Antibody variants against a Frankiaceae response regulator receiver protein

A valine on an exposed strand marked the site: its backbone hydrogen-bonded directly to the backbone of the starting antibody. The target was a response regulator receiver protein from Frankiaceae, possibly a single domain of it, and the binder was an antibody Fv. Every structure and binding effect described here was computed, not measured.

Target sequence: MRAIGTRPYIPGRALIVDDNDMIRTLVSRLLSHDGHEVDAAASVEDALALPVADYHALIIDVRLGAERGTDLIERLRSQDPSMPARCLLLTGGIDDDLPPDVAVLYKPFTADDLSAAVRALGDVQPSGASPR

Starting heavy chain (HC) and light chain (LC): VH: QVQLTESGPGLVAPSQSLSITCTVSGFLLIIYRVHWVRQPPGKGLEWLVVIASERKKYYNSALKSRLSISKDNSKSQVFLKMNSLQTDDTAMYYCARLGTNAYWGQGTTLTVSS VL: DIELTQSPATLSVTPGDSVSLSCRASQSVENRLHWYQQKSHESPRLLIKYASVLESGIPSRFSGSGSGTDFTLSINSVETEDFGMYFCQQLKTSVYTFGGGTKLEIK

Backbone model:
């Protein structure tokens, strides 16, 4: 049931992890336009230096230079086994055998695809806000 | 919000094929996998198959030769086919999203009988 | 495919008893093992995630333990609504498997 009022979906904090400057900027702008508070990291190491438990959505490219986004997923899983449910992997790869419990969005994707994917990620969204 | 609903033929003769459709809502097929699981009357759960993408499908190895799976992301539908049905294929057939969280359809009964 | 063997097949108990159900995997699944409860004429219900994490809304009398190949579901002080089937399921690989199930029944 959609919330009665002006905000059926409540954006939260999001993290984009991608070593490509253009993609980080694009995704940050798209999610900020949707009302998210967006942080960005260029590597697994940079992402883990952030307060990862605070993000409602972590958008992670599978390829992160010498490491893979799946390495970050496994690091997050070891901290909290529920973290993968908040992760969305972005991939252009065809032959990846990705973790079966993590959402995946294949490149190319539209801005609407990304927005919908982030909105649909995780099932612990706040209950609908009452009209104000 | 997350819902899965199975739709199938109910009754099928031996040697025929099963075709079942899973219609989903509340999540996107382009980012989440949908699994098929069956349960014969009074028996346990048997996982059948999953589609991750058109190029990534994974099968119960004992049943692989009889199973095929496809999906239409825009229609939010997943399609299961099973060939060469026998009476021991009689079961409840579920589609489900099975990851960190689990969401099951109500199931659809298939009876294989002459 | 990774085989999951559950034991015992049937466990007959009186309400108030504490019980343990076993699930053994044919190879390591690390902690990627879920436990489900299924009552008659219902779809399975997720109880325990990743071997030991209690699903939201599940009573605290349920707990899970183990890793690798040996896993246990424990129920402290069984209540009448707990009778039914219990299944383990691995999600270590994209080819999932379920255990054969343990029936928890009233003695």
């Amino acid at each position: 049931m959609r919330a009665i009022g002006t905000r059926p979906y409540i954006p939260g904090r999001a993290l984009i992890v991608d070593d490509n400057d253009m993609i980080r900027t694009l995704v940050s702008r798209l999610l900020s336009h949707d009302g998210h508070e967006v942080d960005a990291a260029a590597s697994v190491e940079d992402a883990l230096a952030l307060p990862v438990a605070d993000y409602h959505a972590l958008i992670i490219d599978v390829r992160l230079g010498a490491e893979r986004g799946t390495d970050l997923i496994e690091r997050l899983r070891s901290q909290d086994p529920s973290m993968p449910a908040r992760c969305l992997l972005l991939t252009g790869g065809i032959d990846d055998d990705l973790p079966p419990d993590v959402a995946v969005l294949y490149k190319p994707f539209t801005a609407d695809d990304l927005s919908a994917a982030v909105r649909a990620l995780g099932d612990v969204q706040p209950s609908g806000a009452s009209p104000r | 919000q997350v819902q899965l609903t199975e739709s199938g033929p109910g009754l099928v003769a031996p040697s025929q094929s099963l075709s079942i459709t899973c219609t989903v809502s509340g999540f996107l097929l382009i980012i989440y996998r949908v699994h098929w699981v069956r349960q014969p009357p009074g028996k346990g759960l048997e996982w059948l198959v999953v589609i991750a993408s058109e190029r990534k499908k994974y099968y119960n190895s004992a049943l692989k030769s009889r199973l095929s799976i496809s999906k239409d992301n825009s229609k939010s539908q997943v399609f299961l086919k099973m060939n060469s049905l026998q009476t021991d294929d009689t079961a409840m057939y579920y589609c489900a999203r099975l990851g960190t969280n689990a969401y099951w359809g109500q199931g659809t009964t298939l009876t294989v009988s002459s | 495919d990774i085989e999951l063997t559950q034991s015992p097949a049937t466990l007959s108990v009186t309400p108030g008893d504490s019980v343990s159900l076993s699930c053994r995997a044919s190879q390591s699944v690390e902690n990627r093992l879920h436990w489900y409860q299924q009552k008659s004429h219902e779809s399975p219900r997720l109880l325990i995630k990743y071997a030991s994490v209690l699903e939201s809304g599940i009573p605290s009398r349920f707990s899970g333990s183990g890793s690798g190949t040996d896993f246990t579901l424990s129920i402290n002080s069984v209540e009448t609504e707990d009778f039914g089937m219990y299944f383990c399921q691995q999600l270590k690989t994209s080819v999932y498997t379920f255990g054969g199930g343990t029936k928890l029944e009233i003695k």

Numbering is sequential along each chain, and residues without an HC or LC label belong to the target. Each variant was built on the best design so far, the incumbent, and compared with it.

HC Asn101→Asp/LC Glu30→Arg changed a CDR-H3 residue that grazed Asp123 and a CDR-L1 residue with no steady contact. When the pair was introduced, predicted binding was greatly weakened, and no reliable pose emerged. A carboxylate beside Asp123 may have been repelled, though the two replacements were not separated.

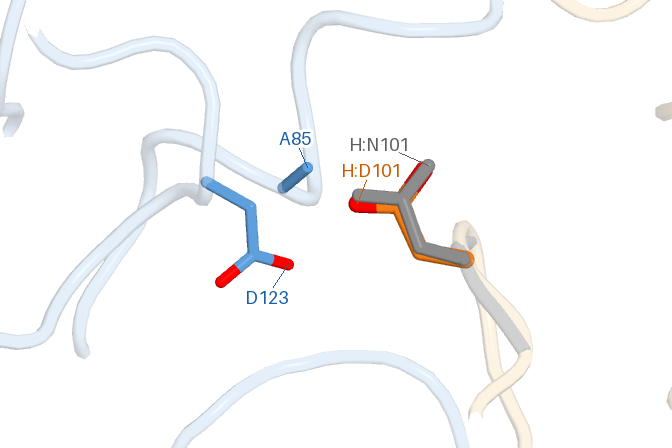
HC Asn101→Asp laid onto the earlier pose near Ala85 and Asp123, with the old side chain gray, the new one orange and target residues blue. Dashes in these pictures mark polar contacts in a single prediction; only those that persist from model to model count as bonds in the text.

HC Ile31→Tyr/HC Gly99→Gln altered a glycine that skimmed Asp101 and the CDR-H1 isoleucine that paired with the Val104 backbone while nestling among Leu88, Ala103, Val104, Leu105 and Ala117. Afterwards, the binder was predicted to hold far more loosely than the incumbent. The model could not place it confidently. Tyrosine may have overfilled the hydrophobic patch, or glutamine crowded CDR-H3.

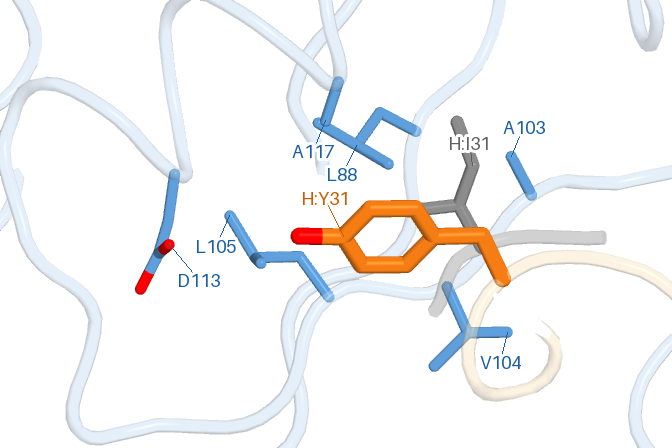
HC Ile31→Tyr with Leu88, Ala103, Val104, Leu105 and Ala117.

LC Thr93→Phe enlarged a CDR-L3 residue that brushed Pro100. The model expected binding to fall sharply. Phenylalanine still only brushed Pro100, while the salt bridge from HC Arg97 to Asp123 disappeared. The local contacts did not explain that loss.

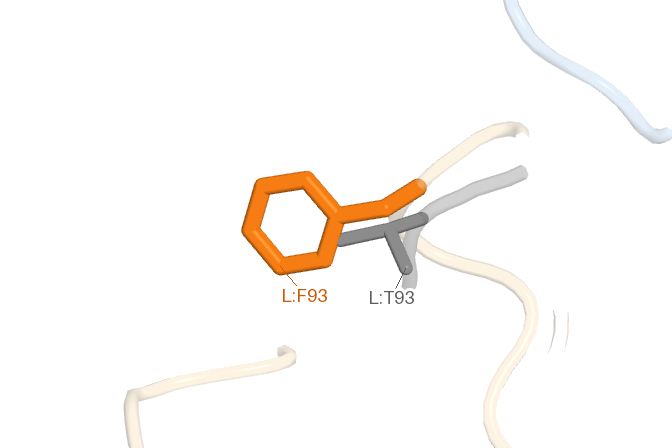
LC Thr93→Phe, with no target residue close enough to draw.

HC Arg33→Glu/HC Thr100→Ile replaced residues resting against Pro100 and Ala85, respectively. With both introduced, predicted binding was much weaker, and the pose was uncertain. Pro100 lay in an aspartate-rich loop that plausibly disfavored glutamate, but isoleucine may also have contributed.

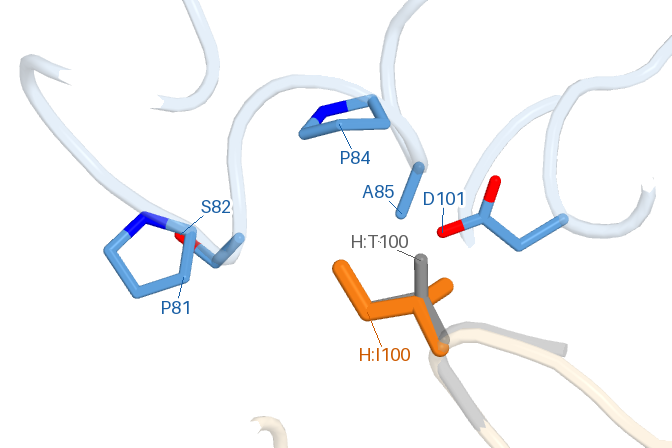
HC Thr100→Ile laid onto the earlier pose near Pro81, Ser82, Ala85 and Asp101.

LC Lys92→Tyr changed a CDR-L3 residue in faint contact with Pro100. After this replacement, the binder was predicted to hold more tightly, and the variant became the incumbent. Tyrosine stayed just as peripheral, so the contacts offered no explanation.

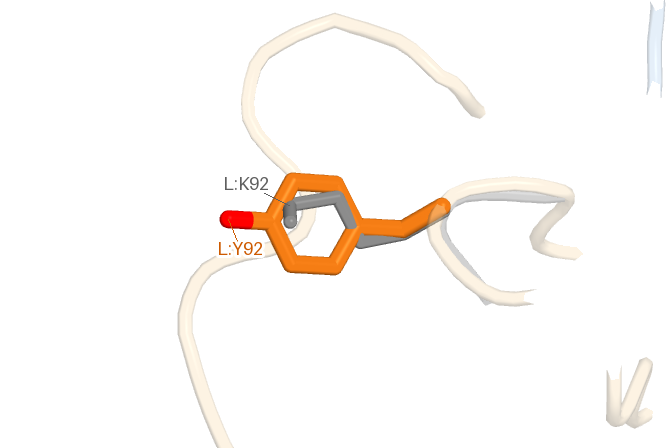
LC Lys92→Tyr, with no target residue near enough to show.

LC Tyr50→Arg/LC Tyr96→Phe replaced a CDR-L2 tyrosine that lay against Pro81 and hydrogen-bonded to Asp101, and a CDR-L3 tyrosine that lay against Pro100. The model expected binding to fall steeply and found no dependable pose. Aromatic rings suit proline surfaces, so losing the ring at LC 50 was one possible cause; the missing hydroxyl at LC 96 was another.

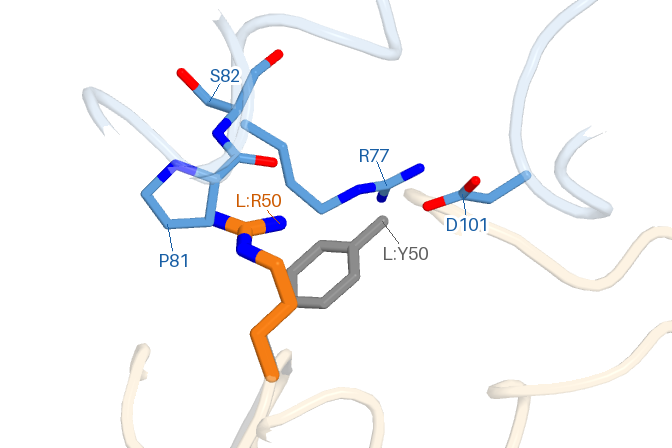
LC Tyr50→Arg laid onto the earlier pose near Arg77, Pro81, Ser82 and Asp101.

HC Tyr103→Phe/LC Thr93→Ile changed a CDR-H3 tyrosine that leaned on and hydrogen-bonded to Asp123, and the threonine beside Pro100. When they were introduced, computed binding was greatly weakened. Phenylalanine merely grazed Ala129, isoleucine stayed marginal, and the pose shifted. HC Leu28 left Ala120, and HC Arg33 and HC Lys56 lost hydrogen bonds to the Leu98 and Asp95 backbones. Removing the hydroxyl may have mattered, though LC 93 had already proved sensitive by itself.

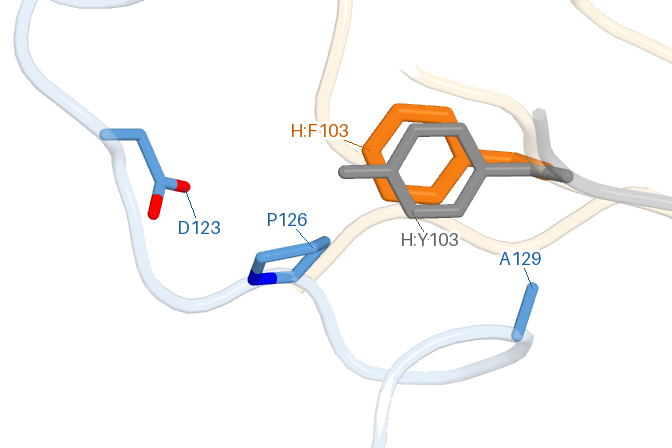
HC Tyr103→Phe with Asp123, Pro126 and Ala129.

HC Tyr103→Arg put a positive charge in place of the same partner of Asp123. The binder was then predicted to hold far more loosely, with no trustworthy pose. An opposite charge was apparently not enough, perhaps because the long, flexible side chain fitted less well than a ring.

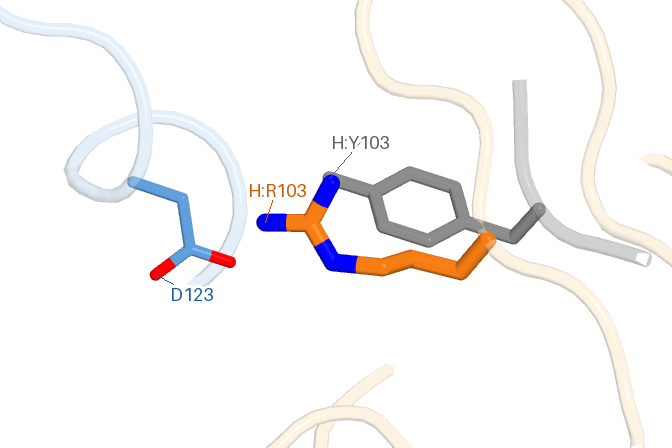
HC Tyr103→Arg with Asp123.

HC Ile30→Leu/HC Arg97→Lys conservatively changed a CDR-H1 residue lying against Leu105 and Asp113 and the CDR-H3 residue salt-bridged to Asp123. The model expected binding to rise, and both were carried forward. The new residues kept those contacts, while HC Tyr103 largely let go of Asp123 and HC Arg33 lost its bond to the Leu98 backbone. A subtly better fit was possible, but neither replacement could be credited alone.

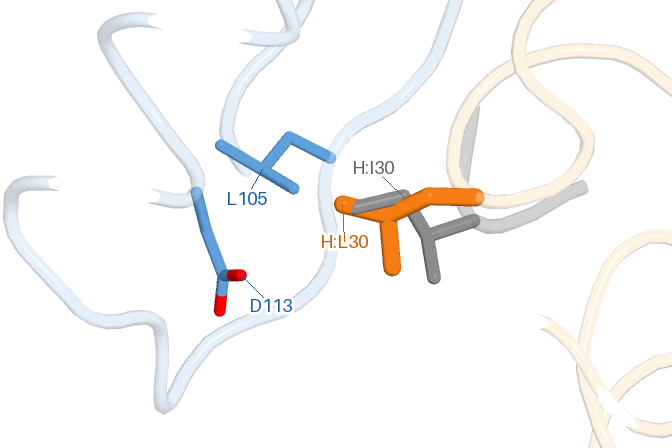
HC Ile30→Leu with Leu105 and Asp113.

HC Tyr103→His/LC Ser94→Asp changed a tyrosine now only skimming Asp123 and Gln125, and a CDR-L3 serine skimming Leu98 and Pro100. With the pair introduced, predicted binding was essentially unchanged, and the incumbent stayed. Histidine made no steady contact. Aspartate hydrogen-bonded with Asp97 but brought its charge close to both that residue and Asp96. In a shifted pose, HC Arg33, HC Lys56 and HC Tyr58 gained hydrogen bonds to Tyr106, the Gly93 backbone and Asp96, respectively. HC Tyr32 lost its bond to Gly122, HC Arg33 left Pro100, and LC Arg32 no longer leaned on Arg77. Gains and losses may have canceled.

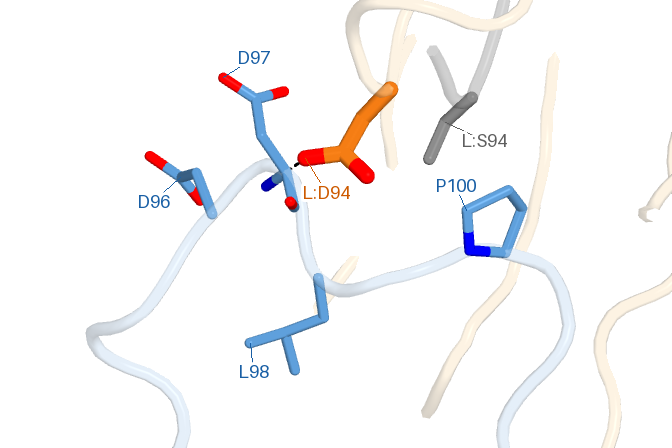
LC Ser94→Asp with Asp96, Asp97, Leu98 and Pro100.

HC Leu28→Trp enlarged a CDR-H1 residue resting on Ala116 and Ala120 of a target helix. Afterwards, the binder was predicted to hold much more loosely, even though tryptophan also reached Asp113 and Ala117. The shallow alanine surface may have accommodated the large ring poorly.

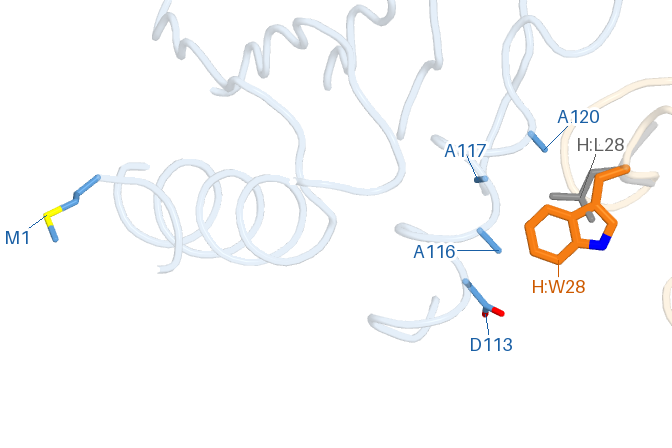
HC Leu28→Trp with Asp113, Ala116, Ala117 and Ala120.

LC Thr93→Tyr revisited the threonine at the edge of Pro100. The model expected binding to fall. Tyrosine settled against Asp96 and Asp97 in a shifted pose, where HC Lys56 bonded to the Gly93 backbone and HC Tyr58 to Asp96. The HC Tyr32 bond to Gly122, the HC Arg33 contact with Pro100 and the LC Arg32 salt bridge to Glu74 were lost. Together with the phenylalanine and isoleucine variants, this suggested that extra bulk here disturbed the wider interface.

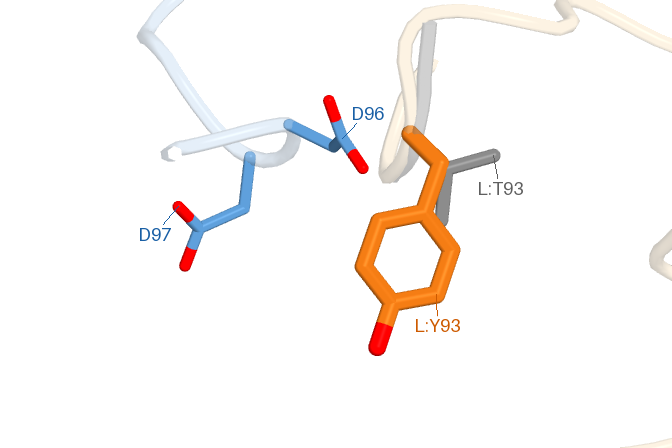
LC Thr93→Tyr near Asp96 and Asp97, with the old binder laid onto the new pose.

HC Arg33→Trp/HC Lys56→Thr replaced the arginine against Pro100 and a CDR-H2 lysine by then salt-bridged to Asp96. When both were introduced, predicted binding was severely weakened. The pose moved, with tryptophan against Leu98 and threonine against Tyr106. Stripping positive charge from beside the acidic loop was a plausible cause.

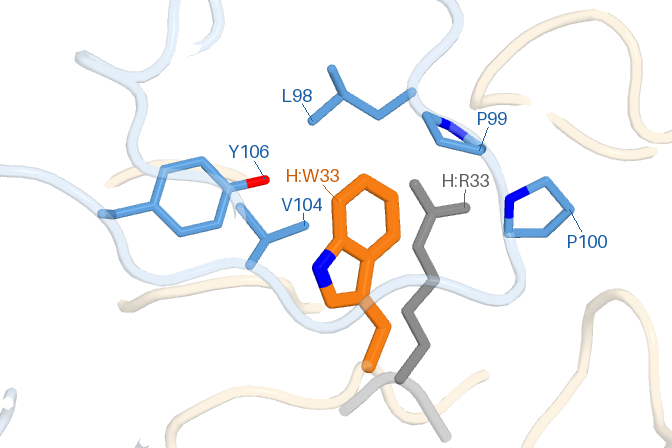
HC Arg33→Trp with Leu98, Pro99, Pro100, Val104 and Tyr106.

HC Lys56→Asn/HC Asn101→Asp changed that same partner of Asp96 and an asparagine now hydrogen-bonded to Asp123. The binder was then predicted to hold far more loosely. The new asparagine touched and hydrogen-bonded to Tyr106, the aspartate had no steady contact, and HC Tyr32 traded its Gly122 bond for contact with Val124. Both replacements made the binder more negative near target aspartates, which probably counted against it.

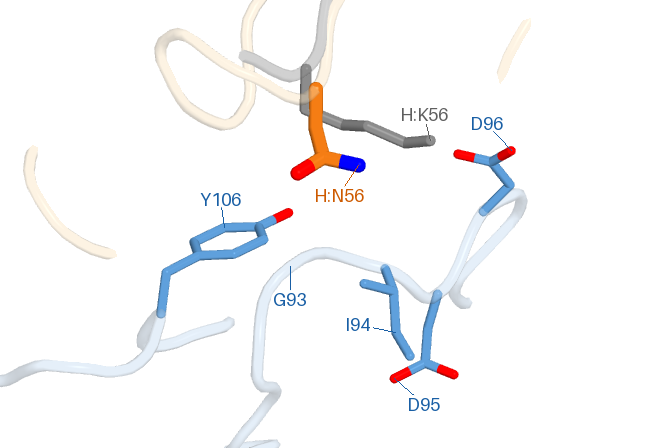
HC Lys56→Asn with Gly93, Ile94, Asp95, Asp96 and Tyr106.

HC Tyr32→Leu/LC Ser94→Pro altered a CDR-H1 tyrosine that covered Ala103 and hydrogen-bonded to the Gly122 backbone, and the serine near Leu98 and Pro100. The model expected binding to drop sharply and gave no reliable pose. Leucine could not supply that hydrogen bond, and proline may have distorted CDR-L3.

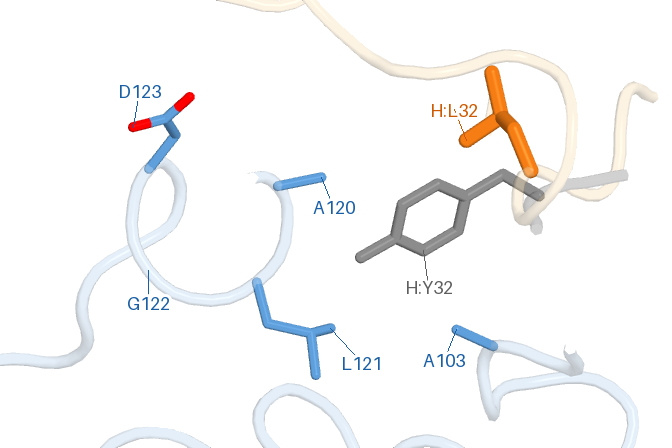
HC Tyr32→Leu with Ala103, Ala120, Leu121, Gly122 and Asp123.

HC Leu30→Trp/HC Tyr32→Ala replaced the leucine against Leu105 and Asp113 and the same tyrosine over Ala103. With these introduced, computed binding was much weaker, and the binder could not be placed with confidence. Crowding at HC 30, a gap at HC 32, or both may have unsettled CDR-H1.

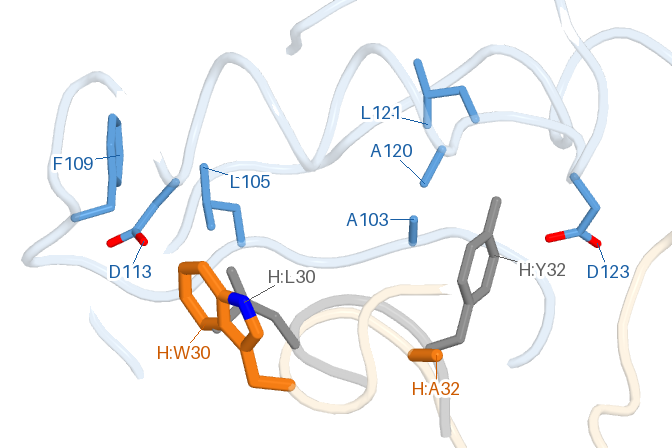
HC Leu30→Trp/HC Tyr32→Ala with Ala103, Leu105, Phe109, Asp113 and Ala120.

HC Ser53→His/HC Thr100→His changed a CDR-H2 serine against Tyr106 and a threonine now only grazing Asp101 and Asp123. Afterwards, the binder was predicted to hold more tightly, and the variant became the incumbent. HC His53 stayed against Tyr106, HC His100 rested on Ser82 and Ala85, and HC Lys56 exchanged its Asp96 salt bridge for a hydrogen bond to the Ile94 backbone. The polar rings may have filled space better, though their contributions were not separated.

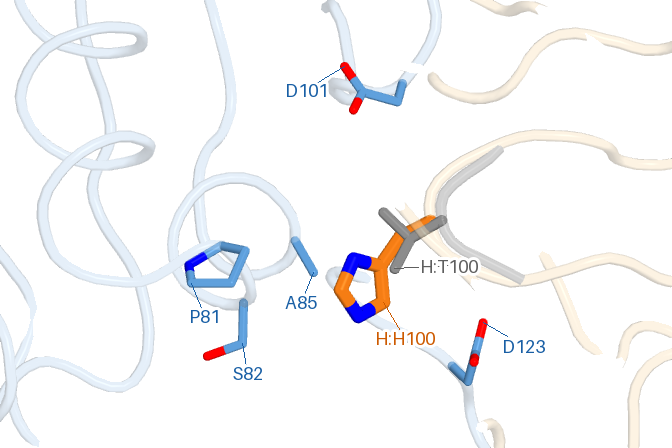
HC Thr100→His with Pro81, Ser82, Ala85, Asp101 and Asp123.

That variant was the best overall, with a confidently modelled interface and far better predicted binding than the start. It carried LC Lys92→Tyr/HC Ile30→Leu/HC Arg97→Lys/HC Ser53→His/HC Thr100→His.

Final sequences: VH: QVQLTESGPGLVAPSQSLSITCTVSGFLLLIYRVHWVRQPPGKGLEWLVVIAHERKKYYNSALKSRLSISKDNSKSQVFLKMNSLQTDDTAMYYCAKLGHNAYWGQGTTLTVSS VL: DIELTQSPATLSVTPGDSVSLSCRASQSVENRLHWYQQKSHESPRLLIKYASVLESGIPSRFSGSGSGTDFTLSINSVETEDFGMYFCQQLYTSVYTFGGGTKLEIK

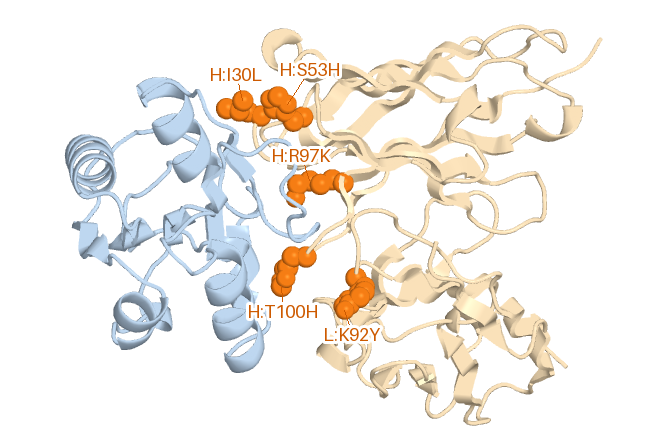
The final complex, with the target pale blue, the binder pale orange and side chains that differ from the start as orange spheres.

For this target, the predictions favored medium-sized aliphatic side chains at HC 28, 30 and 31 against the strand and helix around Leu105 and Ala117, with HC 31 pairing with the Val104 backbone and HC Tyr32 reaching Gly122. Around Asp123, they favored a positive charge at HC 97 and neutral hydrogen-bond donors at HC 101 and 103; HC Tyr103 had regained its bond there in the final model. The acidic loop appeared to suit basic residues at HC 33 and 56. Histidines at HC 53 and 100 were favored as a pair, as was tyrosine at LC 92 by itself, for unclear reasons. LC Tyr50, LC Tyr96 and LC Arg32 completed the interface at Asp101, Pro100 and Glu74.

The predictions argued against tryptophan at HC 28, arginine at HC 103 and bulk at LC 93. On the weaker evidence of paired replacements, they also disfavored large aromatics at HC 30, 31 and 33, acids at HC 33 and 101, and removing the tyrosines at HC 32, LC 50 or LC 96.